Researcher: The target is replication activator protein Pra from Actinomycetes, possibly just one domain of it.

Target sequence: MAMHPIQKDISQSSCLLVTPAAPKVKDPQTGEIATHRETGETLYTVGVVEMLAGRADVLKITVPESGLSDGLAQGAPVRPVGLIALPWARIFNGQLSDGIAYRAEAVEAVK

Starting nanobody, numbered sequentially along its chain: EVQLVESGGGLVQAGGSLRLSCVASGIGSGLPIMAWYRQPPGNERDWVATIFFTTAFYADSVKGRFTVSRDNAKNTLYLQMNSLEPEDTATYYCWDPIRFIWGQGTLVTVSS

Co-folded model of the target and the binder:
């Protein structure tokens, strides 16, 4: 069954890039790089601080290569486009693990 | 209510220095996160520097030459520009990302 993504509203947030884009490693043992299931594009991870109403959250966002604008540098203001949250949970050896994965169509420099 | 006003721009010879100021008015809570941008003639605005609380970040093109600082008692953001080059010619803007407010800009022209 397909999981339905949750749109994350950042219309009132400011975002700063804190971790520059790097290819997303799917398997650290083989060095395999994650690719987009539909397009085959290389996926990247960027680290972004979202600031809203005096609070700051660090988001690790997966974005396809075509969604990265030029000149994304640490500390630069950015705007994720089409940002979705994908909550996940699993039980392994009786231990619950959970989290939120973030994806975006693009991460653009604020102009 | 809240306004940002840049000043300190002008004409300067290559290799020279300028200090820009950005004074915030109508602010009750300080300026913990602020940025400088610049718009070269005929081009889009480019990010220059961010001050995030006590930490500063710089675009590669200005790193080592420009220094951003802040005086919270005066609600003022500064950009010290040294070793200026003709490609630094632009209108410089300060930006408050928390309040989504831009200043009006101050023109810097660097002649060869």
């Amino acid at each position: 069954m397909a999981m339905h993504p949750i749109q994350k509203d950042i219309s009132q947030s400011s975002c700063l890039l804190v971790t520059p884009a790097a290819p997303k490693v799917k398997d650290p043992q083989t060095g395999e790089i994650a690719t987009h299931r539909e397009t085959g594009e290389t996926l990247y991870t960027v680290g972004v601080v979202e600031m809203l109403a005096g609070r700051a959250d660090v988001l690790k966002i997966t974005v396809p290569e075509s969604g990265l604008s030029d000149g994304l540098a640490q500390g630069a203001p950015v705007r994720p486009v089409g940002l979705i949250a994908l909550p996940w949970a699993r039980i392994f050896n009786g231990q619950l693990s959970d989290g939120i994965a973030y994806r975006a169509e693009a991460v653009e420099a604020v102009k | 209510e809240v306004q940002l006003v840049e000043s300190g721009g002008g004409l300067v010879q290559a290799g020279g220095s300028l200090r820009l100021s950005c004074v915030a008015s109508g602010i009750g809570s300080g300026l913990p996160i602020m940025a400088w941008y610049r718009q070269p003639p005929g081009n889009e605005r480019d990010w220059v520097a961010t001050i995030f609380f006590t930490t500063a970040f710089y675009a590669d093109s200005v790193k080592g030459r420009f220094t951003v600082s802040r005086d919270n008692a005066k609600n003022t953001l500064y950009l010290q520009m040294n070793s200026l080059e003709p490609e630094d010619t632009a209108t410089y803007y300060c930006w408050d990302p928390i309040r989504f407010i831009w200043g009006q800009g101050t023109l810097v022209t660097v002649s060869s």

Modeller: Nothing here has been measured; all structures and changes in binding are model predictions.

Researcher: What does P97V/F100N do in the nanobody's CDR3?

Modeller: It is predicted to strengthen binding greatly and becomes the current lead. Val97 keeps the backbone hydrogen bond that Pro97 makes to the target's Ser14. Phe100 lies against target Gln12 and Ser13, whereas Asn100 has no lasting contact. The contacts don't explain the gain. Replacing proline may let the loop settle more comfortably, but neither mutation can be credited alone.

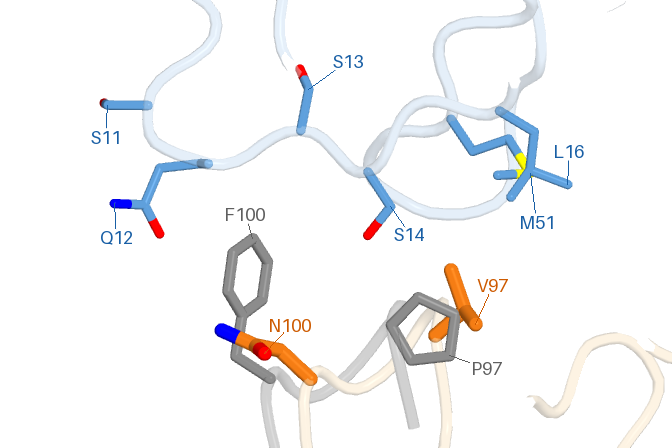
P97V/F100N near target Gln12, Ser13 and Ser14, with old side chains gray, new ones orange and target residues blue. Here and below, any dashes link polar atoms that lie close in one sampled model; the text follows the consensus of the predictions, so the two can differ.

Researcher: What about I33G/F57I, in CDR1 and CDR2?

Modeller: Predicted affinity is far lower. In the current lead, Ile33 rests on target Met51, and Phe57 covers target Gln74 and Gly75. The variant cannot be placed reliably, so its contacts are unknown. Glycine removes a hydrophobic side chain and isoleucine removes a flat ring; either could matter.

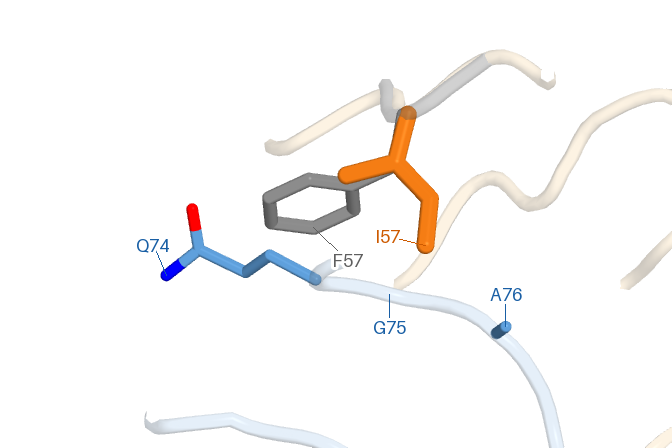
F57I overlaid on the earlier design's pose, beside target Gln74, Gly75 and Ala76.

Researcher: And F57Y/V97Y?

Modeller: That ranks much lower, with no dependable binding pose. Tyr57 adds a hydroxyl to the ring facing the target's loop, while Tyr97 puts a large ring where valine sits by target Ser14. Crowding at 97 is plausible, but this pair can't establish it.

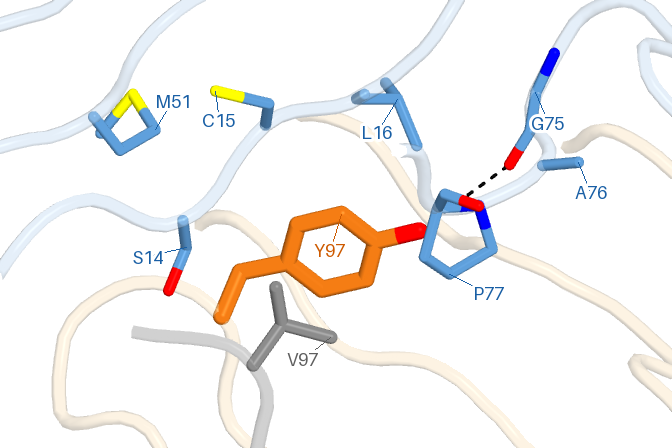
V97Y with target Ser14, Leu16, Met51 and Pro77.

Researcher: How does I33T/I98H fare?

Modeller: It comes out ahead in the prediction, and both mutations carry forward. Ile33 contacts target Met51, while the smaller Thr33 touches both Met51 and Leu16. In CDR3, Ile98 also leans on Met51, but His98 hydrogen-bonds to target Ser14 and sits against Leu52. Threonine keeps a methyl group for the hydrophobic patch and histidine offers a polar partner for serine, so either may help.

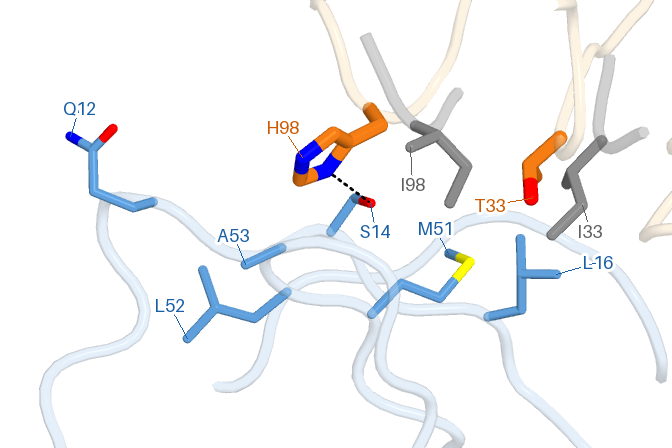
I33T/I98H among target Ser14, Leu16, Met51 and Leu52.

Researcher: What happens with T33N/T50I?

Modeller: Predicted binding is sharply reduced, and the pose is uncertain. In the current lead, CDR2's Thr50 does two jobs: it touches target Leu16 and hydrogen-bonds to the backbone of Gly75. Isoleucine has no hydroxyl for that bond. Asn33 also puts a polar amide where threonine meets target Leu16 and Met51.

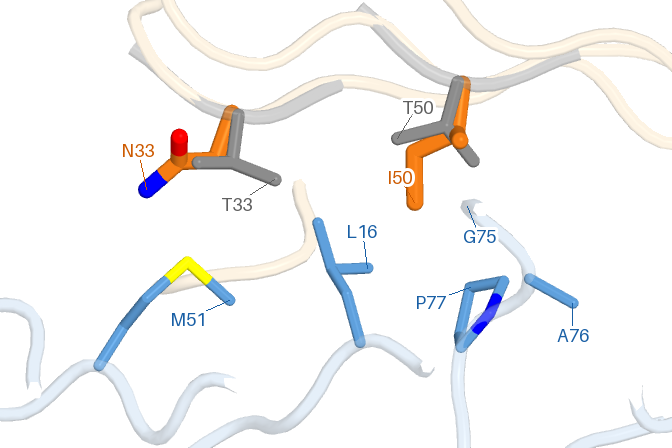
T33N/T50I superimposed on the earlier design's pose, near target Leu16, Met51 and Gly75.

Researcher: And T50V/F52R, both in CDR2?

Modeller: This design falls far behind in the prediction, without a trustworthy pose. Valine has threonine's shape but lacks the hydroxyl to bond with target Gly75. Arg52 brings a charge where Phe52 lies on the target's hydrophobic Leu16 and Met51. Both are plausible costs.

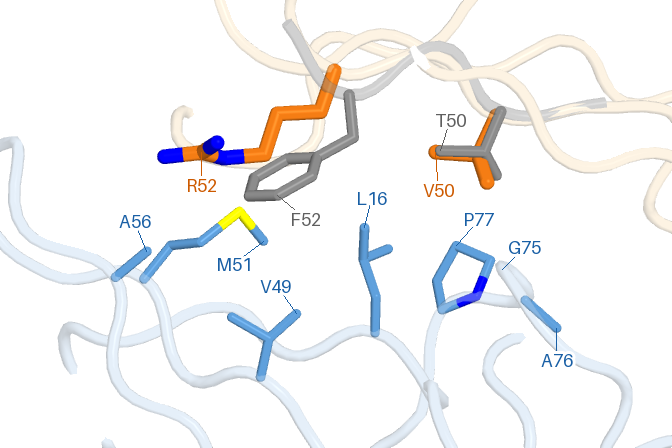
T50V/F52R laid onto the earlier design's pose, with target Leu16, Met51 and Gly75.

Researcher: What does T33V/F57L give?

Modeller: Much lower predicted affinity, and no clear placement on the target. Val33 is about the size of the threonine touching target Leu16 and Met51. Leu57 remains hydrophobic but loses the ring over target Gln74 and Gly75. Glycine leaves the backbone exposed, which may suit a flat face better than a branched chain, though the effects can't be separated.

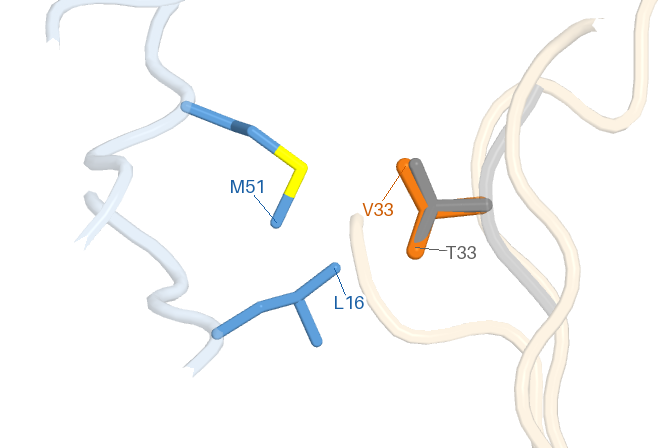
T33V set on the earlier design's pose, beside target Leu16 and Met51.

Researcher: How about T50R/F57S?

Modeller: It is predicted to weaken binding greatly, and the new contacts can't be determined. Arginine is probably too long for Thr50's place between target Leu16 and Gly75, while serine offers little of Phe57's surface to target Gln74 and Gly75.

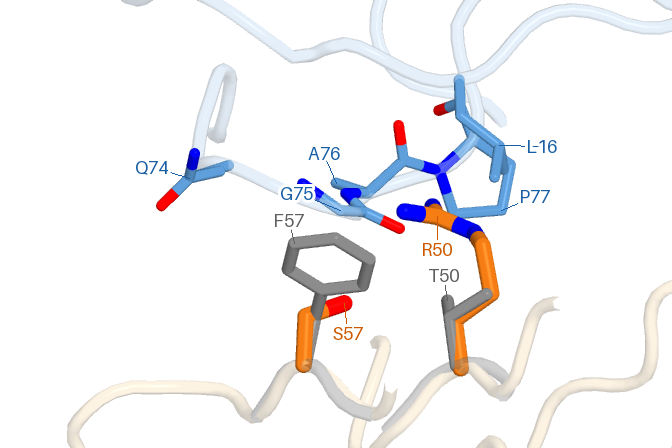
T50R/F57S overlaid on the earlier design's pose, near target Leu16, Gln74 and Gly75.

Researcher: What comes of F52Y/F57Y/V97F?

Modeller: It ranks far below the current lead. Both tyrosines keep the phenylalanines' partners: target Leu16 and Met51 for 52, Gln74 and Gly75 for 57. Val97 only grazes target Ser14 and Met51 in the current lead, whereas Phe97 makes a backbone hydrogen bond to Ser14 and spreads over Ser14, Cys15, Leu16, Met51 and Pro77. The added contact doesn't account for the drop, and a bigger footprint need not mean a better fit.

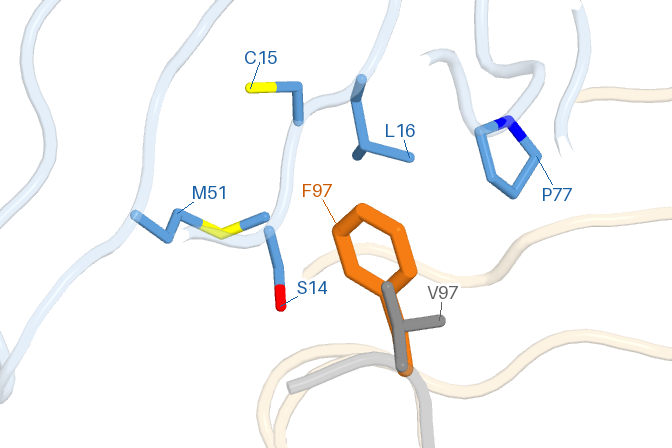
V97F amid target Ser14, Cys15, Leu16, Met51 and Pro77.

Researcher: And T33R/H98N?

Modeller: Predicted binding is heavily reduced. Arg33 keeps target Met51 but loses threonine's contact with Leu16. Asn98 merely brushes target Ser14 and Met51, giving up His98's hydrogen bond to Ser14 and its contact with Leu52. The charge beside a hydrophobic patch and the lost bond may both contribute.

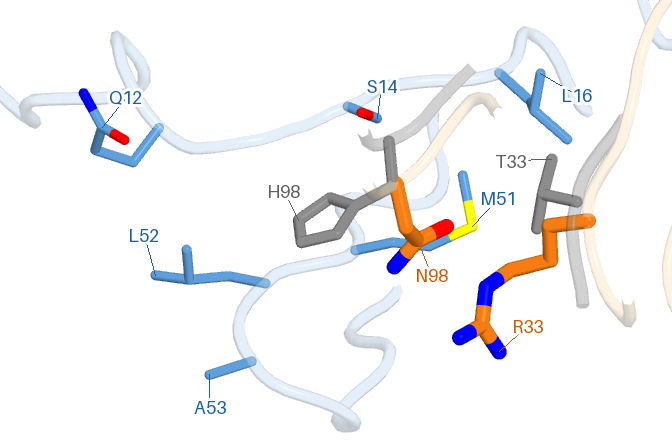
T33R/H98N near target Ser14, Leu16, Met51 and Leu52.

Researcher: Where does T50I/F57A land?

Modeller: Far behind in the prediction, with an unresolved pose. It removes both the hydroxyl that bonds to target Gly75 and the ring covering Gln74 and Gly75, so it probably loosens the hold on that loop in two places.

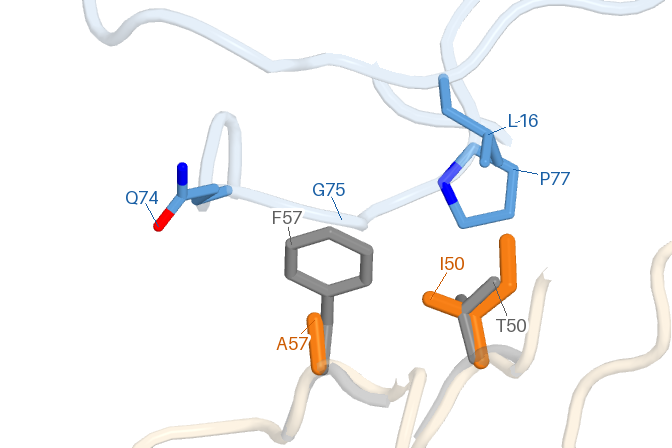
T50I/F57A placed on the earlier design's pose, with target Leu16, Gln74 and Gly75.

Researcher: What is the effect of F52M/F57I?

Modeller: Predicted affinity is much lower, and no pose is convincing. The current lead's rings at these positions rest on target Leu16 and Met51, and on Gln74 and Gly75. Both replacements are hydrophobic, which suggests that shape matters in at least one of these places.

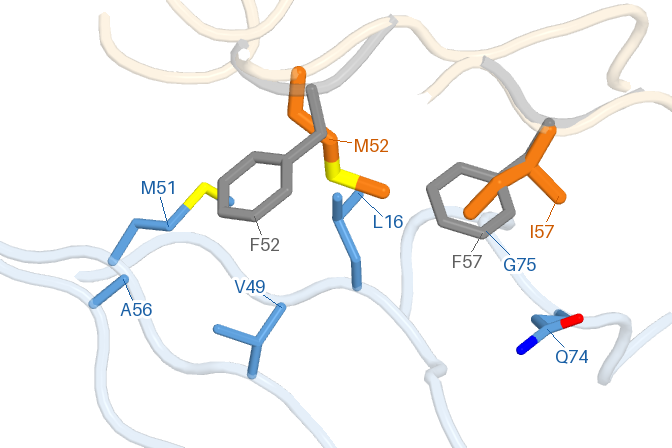
F52M/F57I superimposed on the earlier design's pose, beside target Leu16, Met51, Gln74 and Gly75.

Researcher: And F57N/V97N?

Modeller: The pair ranks much lower. Asn57 still touches target Gln74 and Gly75, and Asn97 turns valine's glancing contact with target Ser14 into a closer one with a hydrogen bond. However, the nanobody's framework Tyr37 loses contact with target Lys111. The new bond may not repay the cost of stripping water from two amides.

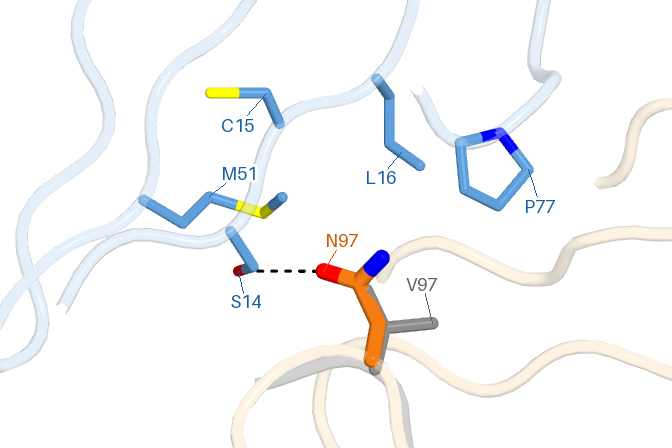
V97N with target Ser14, Leu16, Met51 and Pro77.

Researcher: How does F57A/V97I compare?

Modeller: It is predicted to weaken binding substantially. Ala57 keeps target Gly75 but no longer reaches Gln74. Ile97 makes a backbone hydrogen bond to target Ser14, which valine only skims. I suspect the missing ring, though the extra bulk at 97 could also count.

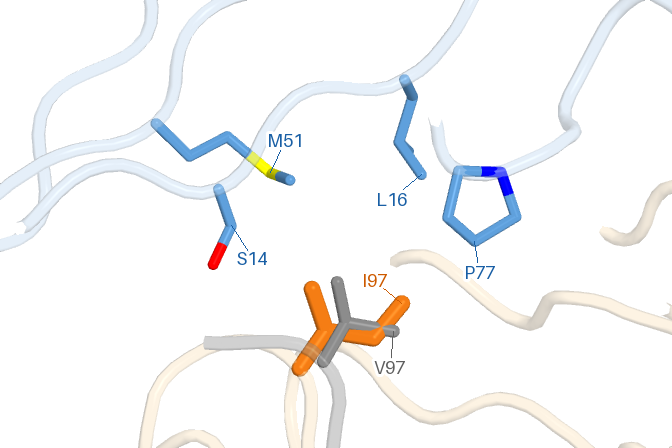
V97I near target Ser14, Leu16, Met51 and Pro77.

Researcher: What about F57Y/W95Y/H98A?

Modeller: Predicted binding is improved, and this becomes the current lead. Tyr57 stays on target Gln74 and Gly75, and in CDR3, Tyr95 keeps tryptophan's contacts with target Pro77 and Val110. Ala98 gives up target Leu52 but hydrogen-bonds to Ser14 through its backbone, so histidine is dispensable here. The nanobody's Val97 gains target Pro77, and Trp102 picks up target Lys111 as Tyr37 loses it.

Smaller side chains may let CDR3 seat better, but no single mutation is isolated. Tyr57 is evidently tolerated, which shifts suspicion in the earlier F57Y designs toward the accompanying mutations, including the rings at 97.

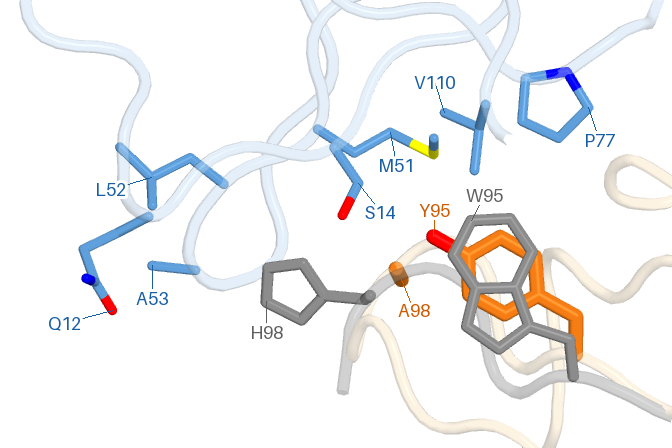
W95Y/H98A among target Ser14, Leu52, Pro77 and Val110.

Researcher: And F52Y/T55I, in CDR2?

Modeller: It comes out behind in the prediction. Phe52 now rests on target Leu16 and Val49, whereas Tyr52 touches Met51 instead. Position 55 has no stable contact as either residue. The nanobody's Glu44 gains a salt bridge to target Lys111, evidently without compensating. The added hydroxyl at 52 may suit this hydrophobic patch poorly, though an indirect effect of Ile55 is possible.

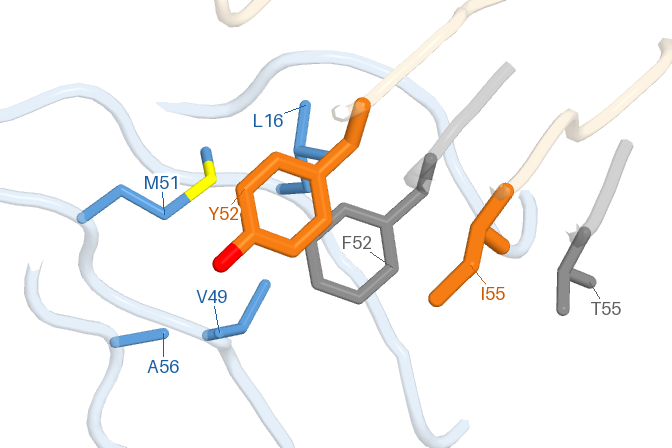
F52Y/T55I beside target Leu16, Val49 and Met51.

Researcher: Which design is best overall?

Modeller: The one carrying I33T/F57Y/W95Y/P97V/I98A/F100N. It ranks far higher than the start, with moderate confidence in its predicted interface.

Final sequence: EVQLVESGGGLVQAGGSLRLSCVASGIGSGLPTMAWYRQPPGNERDWVATIFFTTAYYADSVKGRFTVSRDNAKNTLYLQMNSLEPEDTATYYCYDVARNIWGQGTLVTVSS

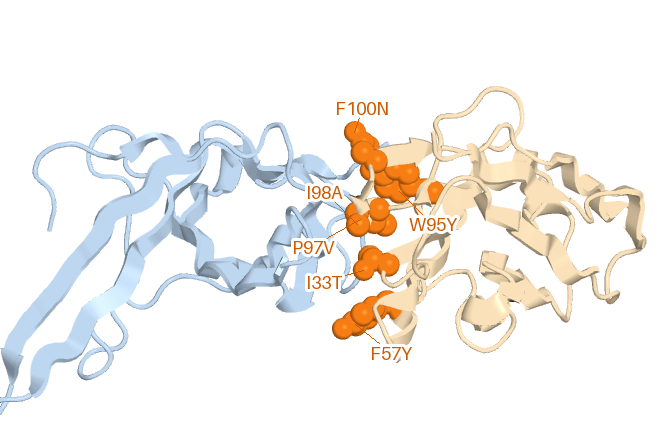
The final complex, with the target pale blue, the nanobody pale orange and side chains that differ from the start as orange spheres.

Researcher: So what does this target want from a binder?

Modeller: The predictions favor compact Thr33 and aromatic Phe52 over the target's hydrophobic Leu16, Val49 and Met51. At the target's Gln74–Gly75 loop, they favor a ring at 57, phenylalanine or tyrosine, and Thr50 bonding to the Gly75 backbone. In CDR3, they favor small Val97 and Ala98 making backbone hydrogen bonds to target Ser14, and an aromatic at 95 over Pro77 and Val110. Position 100 needs no steady contact.

The framework contributes too, though it is never mutated here. Trp47 lies along target Ala73, Gly75, Ala76 and Pro77, and Tyr37 meets Pro77 and Val110. Target Lys111 takes a salt bridge from Asp46, a hydrogen bond to its backbone from Arg45, and contact from Trp102.

The predictions argue against replacing Thr50 or Phe52, losing the ring at 57, putting arginine on the hydrophobic patch, or placing a ring at 97. Because mutations always come in groups, each of these preferences is an inference.